# Substitutions in a minibinder against a bacterial methylated-DNA--protein-cysteine methyltransferase

Target sequence: MTTMQHATPNRFDEEVYDIVRQIPAGRVAAYGEIARLAGEPHYARRVGRAMACAPAGVPCHRVVASGGRLVPGWGAQRGLLEAEGVAFRANGCVDMTRHRWTDELYAASER

Starting minibinder: MESLEERVERLLAEKIAEAAAEGVVDPSRPPFLLVRKRDGSYAVRFLAPRPDDPDDPRSPYAVRKVRIPVQ

Co-folded model of the target and the binder:
């Protein structure tokens, strides 16, 4: 069920996929960060749905929940991230102080 | 002959200057995300200043989106 007659989920979903494709190996972003980068800060849950339906080649494993939590039930996600050099905290979350993609975007502008 | 990368850099600089003239961004090195679209064009998303808490949903990231068309 669409909730807005003016919004089309396919356009937002395609924007999400284009943004997620920009995340380099070794970096991650939270669903809410992706939604805000797409200009729709209230659509974090929609980003999650878009990731579940993503076309091949979208690096969905690089999108995590707030605080670096991985997708429940996706056992391969951790291994994919570790292969890219991503470090994890003892609680099983990504070490966001080291691996948050948006920190890299801001670091480039501050040099 | 200008390469695609040189064209993107030049047009990005023009879009930064335009956004700064409109007061949307600081004219020095504003934060941005460059998104390559499947048709070969680029979208530039100018970002708000770094949030204190990157997980706060009230902190907007994108403040303006502009397109750099395929040459």
């Amino acid at each position: 069920m669409t909730t807005m007659q003016h919004a089309t989920p396919n356009r937002f979903d395609e924007e999400v996929y284009d943004i997620v494709r920009q995340i380099p190996a070794g970096r991650v972003a939270a669903y809410g960060e992706i939604a805000r980068l797409a200009g729709e800060p209230h659509y974090a849950r929609r980003v999650g749905r878009a990731m579940a339906c993503a076309p091949a080649g979208v690096p969905c494993h690089r999108v995590v929940a707030s605080g670096g939590r991985l997708v429940p039930g996706w056992g391969a996600q951790r291994g994919l991230l570790e292969a890219e050099g991503v470090a994890f905290r003892a609680n099983g979350c990504v070490d966001m102080t080291r691996h948050r993609w948006t920190d890299e975007l801001y670091a480039a502008s501050e040099r | 002959m200008e390469s695609l990368e040189e064209r993107v850099e030049r047009l990005l600089a023009e879009k930064i200057a335009e956004a700064a003239a409109e007061g949307v961004v600081d004219p020095s090195r504003p934060p941005f995300l460059l998104v390559r679209k499947r048709d070969g064009s680029y979208a530039v998303r100018f970002l708000a200043p770094r949030p204190d808490d990157p997980d706060d949903p009230r902190s907007p990231y994108a403040v303006r989106k502009v397109r750099i068309p395929v040459q």

All structures and effects on binding described here were computed rather than measured.

## Pro49Ile and Asp56Gly

Combining Pro49Ile with Asp56Gly greatly reduced predicted binding relative to the starting design, which remained the current lead. These loop residues had only grazed target Tyr106 and Arg36, respectively, yet the mutant could not be docked reliably. Replacing proline and introducing glycine may have loosened the loop.

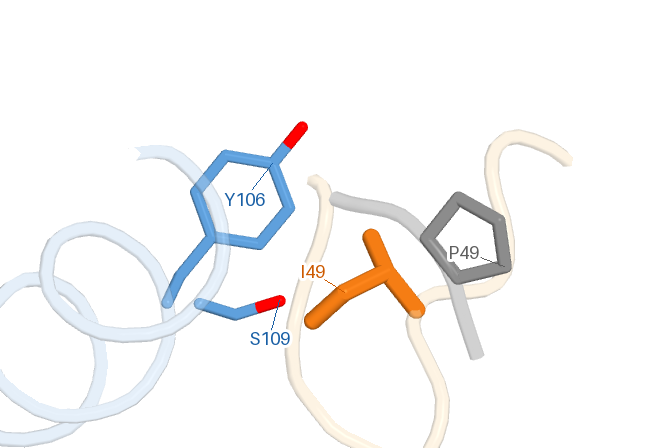
Pro49Ile beside target Tyr106 and Ser109, with the old side chain gray, the new one orange and target residues blue. Here and below, any dashes link polar atoms that lie close in one sampled model; the discussion ignores those that don't recur across predictions.

## Pro54Trp and Ser59Asp

Pro54Trp with Ser59Asp caused a large predicted loss, leaving no dependable binding arrangement. Both original loop residues had hydrogen-bonded to target Arg36 through their backbones, and binder Pro54 had also rested against target Arg100. Added bulk or charge may have distorted this loop.

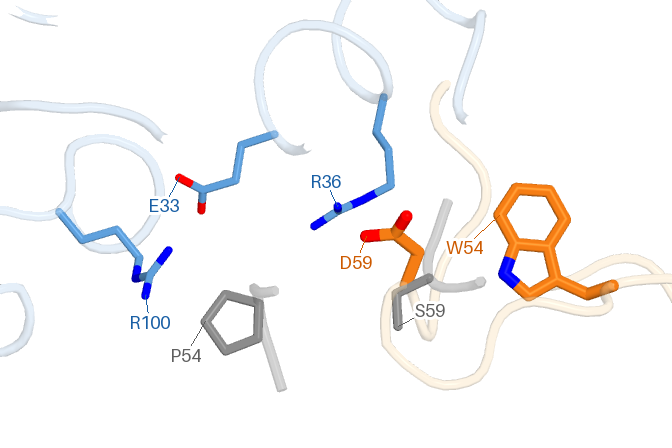
Pro54Trp and Ser59Asp, overlaid on the earlier pose, with target Glu33, Arg36 and Arg100.

## Phe32Tyr and Lys37Arg

Predicted binding improved with Phe32Tyr and Lys37Arg, and this mutant became the current lead. On the binder's first strand, Tyr32 only brushed target Leu105, as phenylalanine had. Binder Arg37 kept the lysine's salt bridge to target Glu15 but lost its contacts with Asp18. These changes did not explain the gain.

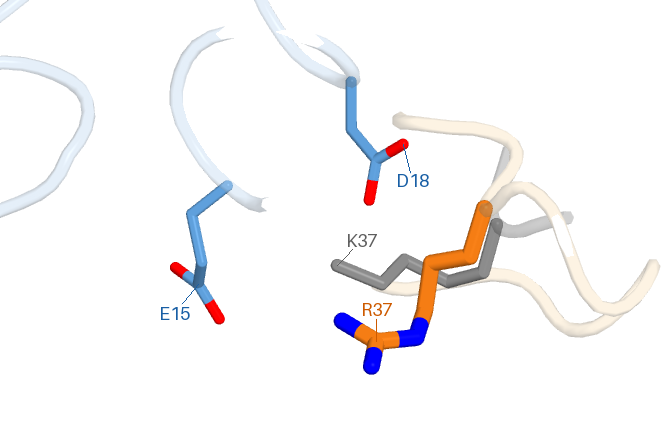
Lys37Arg with target Glu15 and Asp18.

## Val35His and Asp55Trp

Val35His together with Asp55Trp was predicted to be highly damaging, and no reliable complex emerged. On the first strand, binder Val35 had lain against target Asp18 and Gln22, while loop residue Asp55 had hydrogen-bonded to target Ser66 and paired with Arg100. Tryptophan could not supply that charge, although histidine might also have fitted poorly.

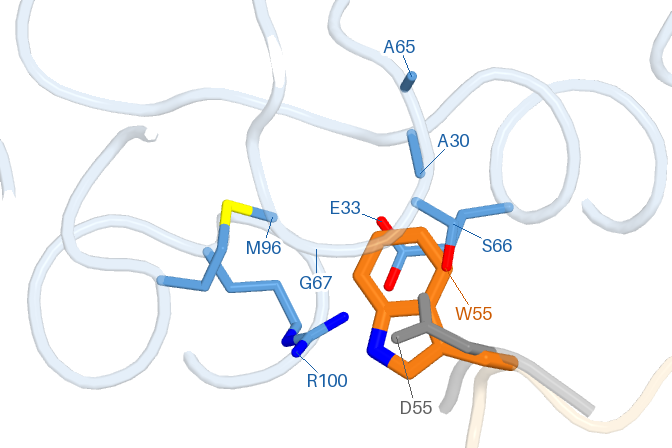
Asp55Trp among target residues including Glu33, Ser66 and Arg100.

## Arg38Ala and Arg45His

The modelled interaction grew stronger with Arg38Ala and Arg45His, and both were carried forward. The loop alanine removed a positive charge near target Arg21, plausibly relieving repulsion, and its backbone hydrogen-bonded to target Asp18. On the second strand, binder His45 replaced a salt bridge to target Glu15 with a hydrogen bond and packing, while retaining contact with Ile19 and the Leu37 backbone. Binder Lys65 also gained a hydrogen bond to the backbone of target Ala38.

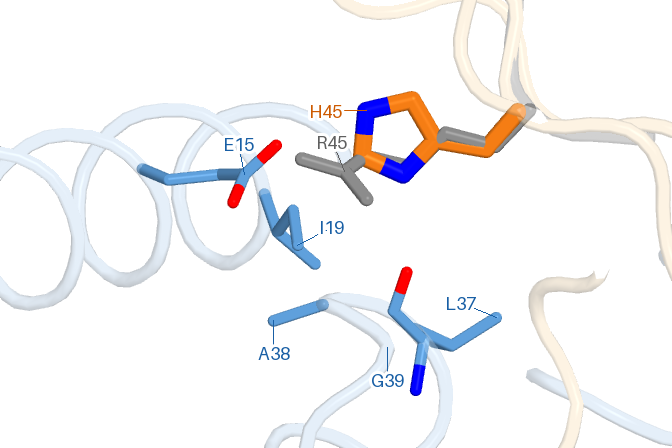
Arg45His with target Glu15, Ile19, Leu37, Ala38 and Gly39.

## Arg36Thr

Arg36Thr left predicted binding essentially unchanged and was not retained. Either side chain at this first-strand position made only marginal contact with target Asp18 and Gln22, which probably explained the tolerance.

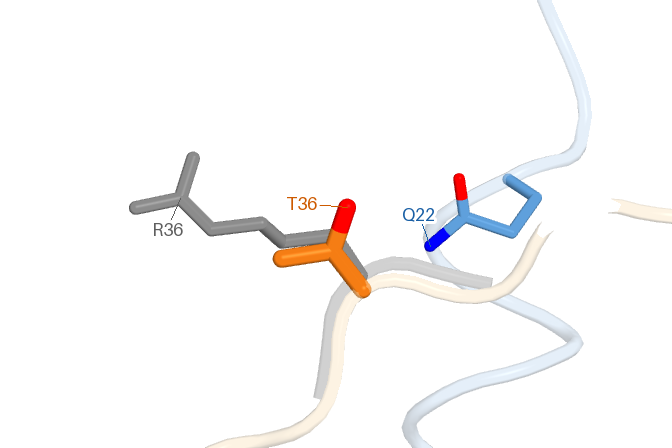
Arg36Thr near target Gln22.

## Leu33Ile and Tyr61Asp

A large predicted loss followed Leu33Ile with Tyr61Asp, and the binder's placement became uncertain. On the first strand, binder Leu33 had nestled among target Ile19, Gln22, Leu37, Trp101 and Leu105. In the loop, binder Tyr61 had hydrogen-bonded to target Glu33 and covered Arg36, Leu37, Thr102 and Tyr106. Aspartate would remove the ring and bring negative charge near the glutamate, though isoleucine's different branching could also have mattered.

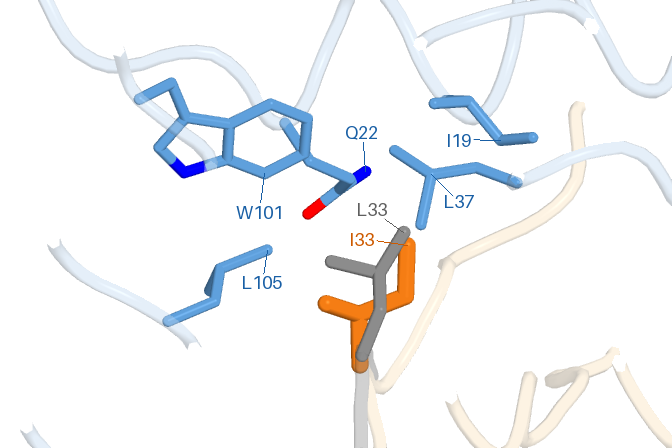
Leu33Ile with target Ile19, Gln22, Leu37, Trp101 and Leu105.

## Ser59Gly and Lys65Arg

Ser59Gly and Lys65Arg sharply reduced predicted binding, with no trustworthy pose. Glycine may have loosened the loop backbone that bonded to target Arg36. On the third strand, arginine preserved the charge but perhaps not the geometry with which binder Lys65 had reached target Glu15 and the Ala38 backbone.

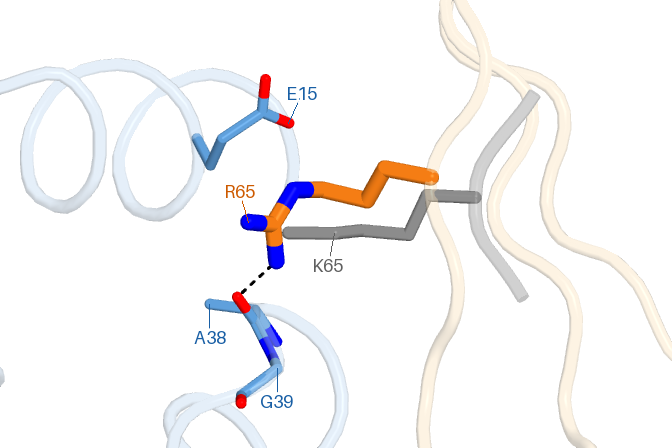
Lys65Arg with target Glu15, Ala38 and Gly39.

## Tyr61Val

Tyr61Val weakened the modelled interaction. Of the tyrosine's broad footprint, valine kept only packing against target Arg36, and the hydrogen bond to Glu33 disappeared. Binder Leu47 and Ala48 also lost contacts with target Tyr106, and binder Arg50 its salt bridge to target Asp103, suggesting that the ring supported the surrounding interface.

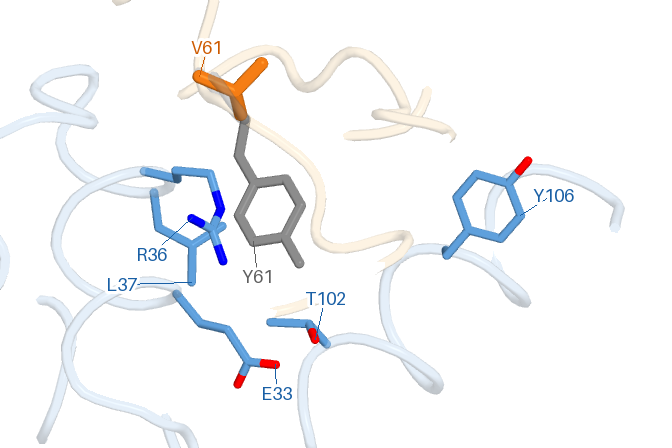
Tyr61Val with target Glu33, Arg36, Leu37, Thr102 and Tyr106.

## Pro31Ala

Pro31Ala produced a large predicted gain and gave the new current lead. This loop position still packed against target Tyr106 but no longer against Ser109. Binder Arg29 lost contacts with target Ser109 and Arg111, and binder Arg37 approached the similarly charged target Arg11. The contacts did not account for the improvement; freeing the backbone from proline's ring may have helped.

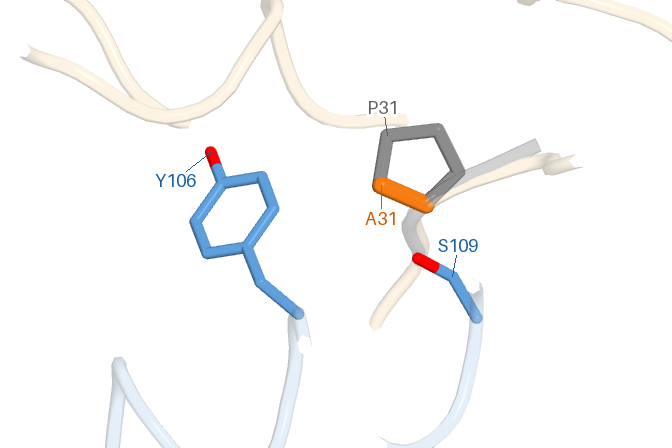
Pro31Ala with target Tyr106 and Ser109.

## Ser59Tyr and Tyr61Glu

Ser59Tyr with Tyr61Glu was predicted to be very damaging. Binder Tyr59 kept the backbone bond to target Arg36, added a hydrogen bond to Asp103 and packed against Tyr106. Binder Glu61, however, made only glancing contacts, giving up the ring's packing and its hydrogen bonds to target Glu33 and Thr102. The new tyrosine apparently could not compensate.

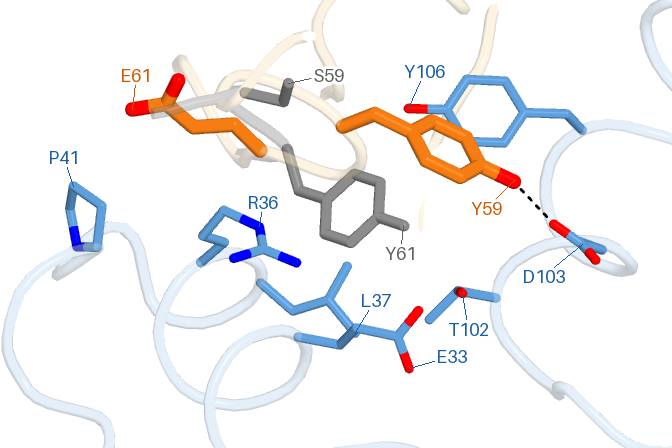
Ser59Tyr and Tyr61Glu with target residues including Glu33, Arg36, Asp103 and Tyr106.

## Ala48Gly and Tyr61His

Predicted binding fell steeply with Ala48Gly and Tyr61His. The loop glycine preserved the backbone hydrogen bond to target Tyr106. Histidine retained much of the tyrosine's packing, but hydrogen-bonded to target Tyr106 instead of Glu33 and Thr102. Its shorter reach, glycine's flexibility or both could have been responsible.

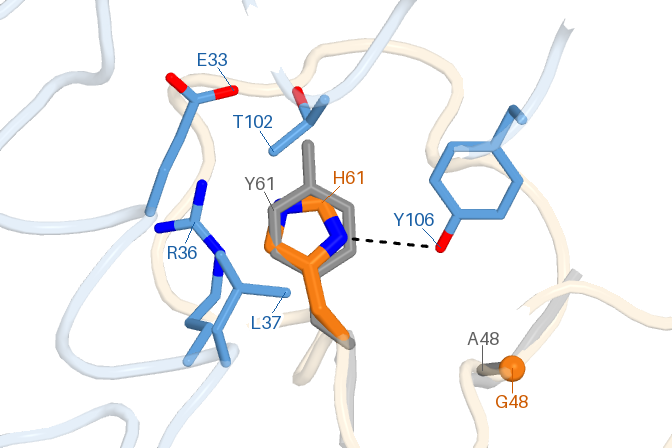
Ala48Gly and Tyr61His with target Glu33, Arg36, Leu37, Thr102 and Tyr106.

## His45Arg

The reversion His45Arg made the modelled interaction much weaker. Arginine restored the salt bridge to target Glu15 but lost histidine's packing against it. Binder Leu47 also lost contact with target Leu37, and binder Lys65 its bond to the target Ala38 backbone. In this background, a compact ring seemed to suit the site better than a long, charged side chain.

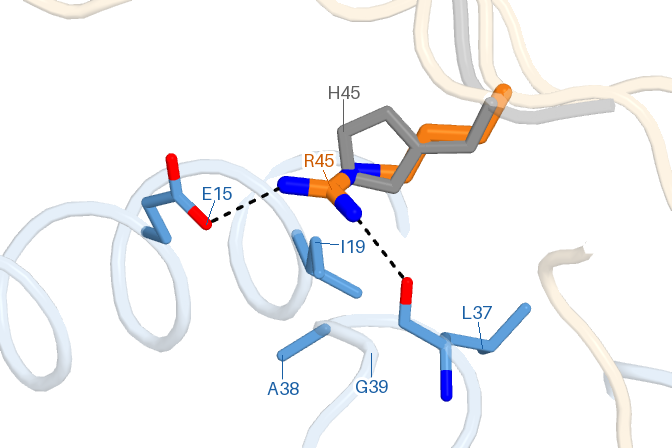
His45Arg with target Glu15, Ile19, Leu37, Ala38 and Gly39.

## Arg50Leu

Arg50Leu alone brought a large predicted loss. Leucine still packed against target Tyr106 but could not form the salt bridges to Asp103 and Glu110. Binder Pro51 and Pro54 also lost packing, suggesting that these charge pairs helped hold the loop against the target.

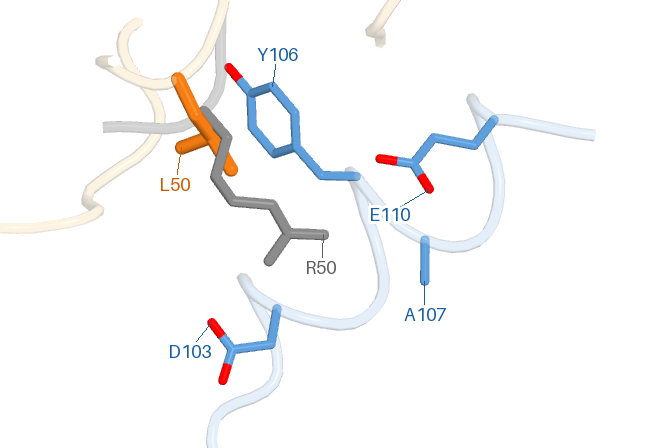
Arg50Leu with target Asp103, Tyr106, Ala107 and Glu110.

## Leu33Phe and Pro51Asp

With Leu33Phe and Pro51Asp, predicted binding was greatly reduced. Phenylalanine lay against target Leu37 and Leu105 instead of Ile19, Gln22 and Trp101, perhaps being too bulky for the leucine's site. The loop aspartate lost proline's packing on target Tyr106. Neither substitution was tested alone.

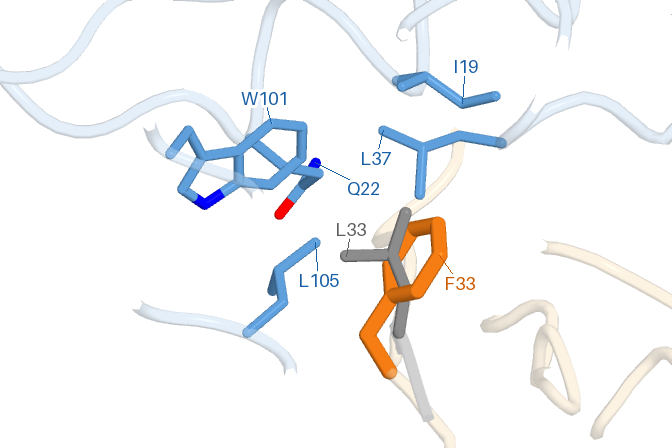
Leu33Phe with target Ile19, Gln22, Leu37, Trp101 and Leu105.

## Ser28Ala and Pro49Met

Ser28Ala and Pro49Met markedly weakened the modelled interaction, although both loop positions were peripheral. Alanine, like serine, skimmed target Ser109, while methionine lost proline's slight contact with Tyr106. The binder shifted, breaking its Ala48 bond to target Tyr106 and its Arg50 salt bridge to target Asp103. As with the earlier Pro49Ile mutant, the proline may have been needed to shape the loop.

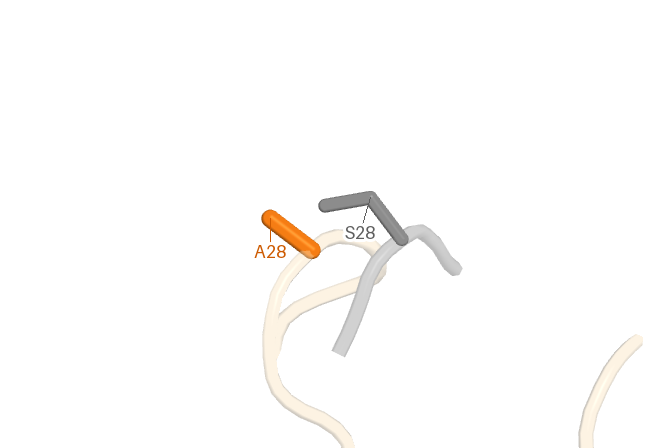
Ser28Ala, with no target residue near enough to be drawn.

## Arg29Thr and Pro30Arg

Arg29Thr with Pro30Arg led to a substantial predicted loss. Threonine gave up the original arginine's packing against target Glu110, while binder Arg30 came to rest on target Ser109. This modest exchange of loop contacts did not readily explain the size of the effect.

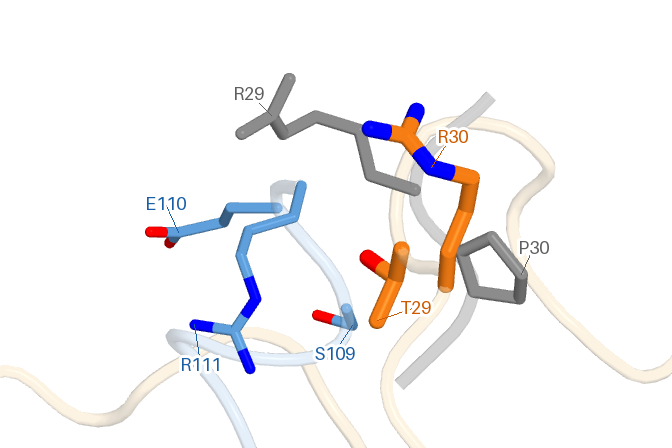
Arg29Thr and Pro30Arg with target Ser109, Glu110 and Arg111.

## Leu34Gly and Pro54Ala

The pairing of Leu34Gly and Pro54Ala was predicted to be severely damaging. Binder position 34 remained in marginal contact with target Gln22, but glycine may have destabilized the first strand. Alanine lost the proline's backbone bond to target Arg36 and its packing on Arg100, offering another possible cause.

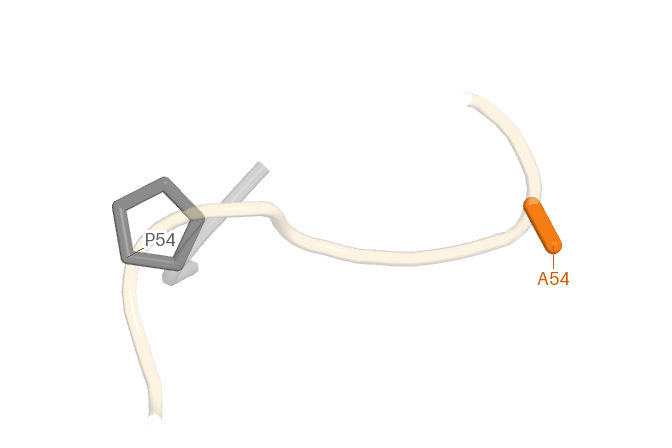
Pro54Ala, with the earlier binder overlaid on the new pose and no target residue close enough to draw.

## Leu47Asp

Leu47Asp greatly reduced predicted binding and left no credible docked arrangement. On the second strand, the leucine had packed against target Leu37 and Tyr106. Burying a carboxylate against this largely nonpolar surface was probably too costly.

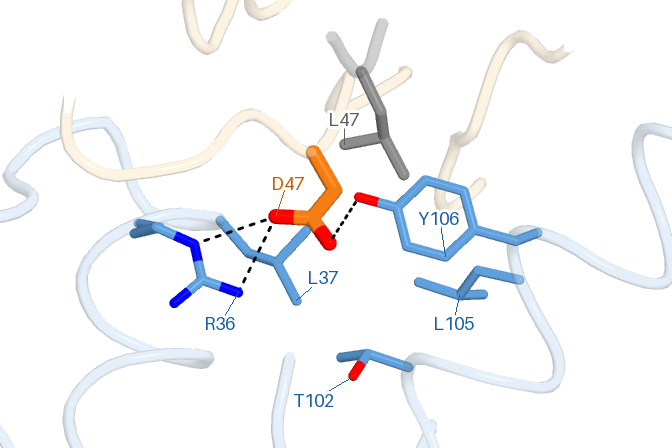
Leu47Asp with target Arg36, Leu37, Thr102, Leu105 and Tyr106.

## The final design and the target's preferences

The best design carried Pro31Ala, Phe32Tyr, Lys37Arg, Arg38Ala and Arg45His. Its interface was modelled with confidence, and its predicted binding was much improved over the start.

Final sequence: MESLEERVERLLAEKIAEAAAEGVVDPSRPAYLLVRRADGSYAVHFLAPRPDDPDDPRSPYAVRKVRIPVQ

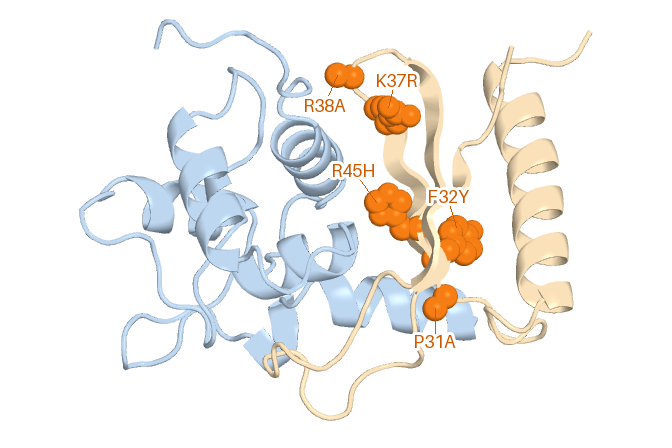
The final complex, with the target pale blue, the binder pale orange and side chains differing from the start as orange spheres.

The predictions favored nonpolar coverage of the target's helical face, bordered by matched polar groups. Single substitutions supported leucine at binder position 47 against target Leu37 and Tyr106, and tyrosine at 61, packing broadly while hydrogen-bonding to target Glu33 and Thr102. They also supported arginine at binder position 50 for target Asp103 and Glu110, histidine over arginine at 45 beside target Glu15 and Ile19, and alanine over proline at 31.

Paired substitutions gave less certain support to binder Leu33 against target Ile19 and Trp101, binder Asp55 opposite target Arg100, binder Lys65 opposite target Glu15, and a small, neutral residue at binder position 38 near target Arg21. Binder position 36 tolerated threonine.

Overall, the predictions favored avoiding acidic residues on the nonpolar patch, smaller side chains at binder position 61 and loss of the positive charge at 50. New glycines and replacements of binder Pro49, Pro51 or Pro54 also warranted caution, since every mutant containing one was predicted to bind much more weakly, though always alongside another substitution.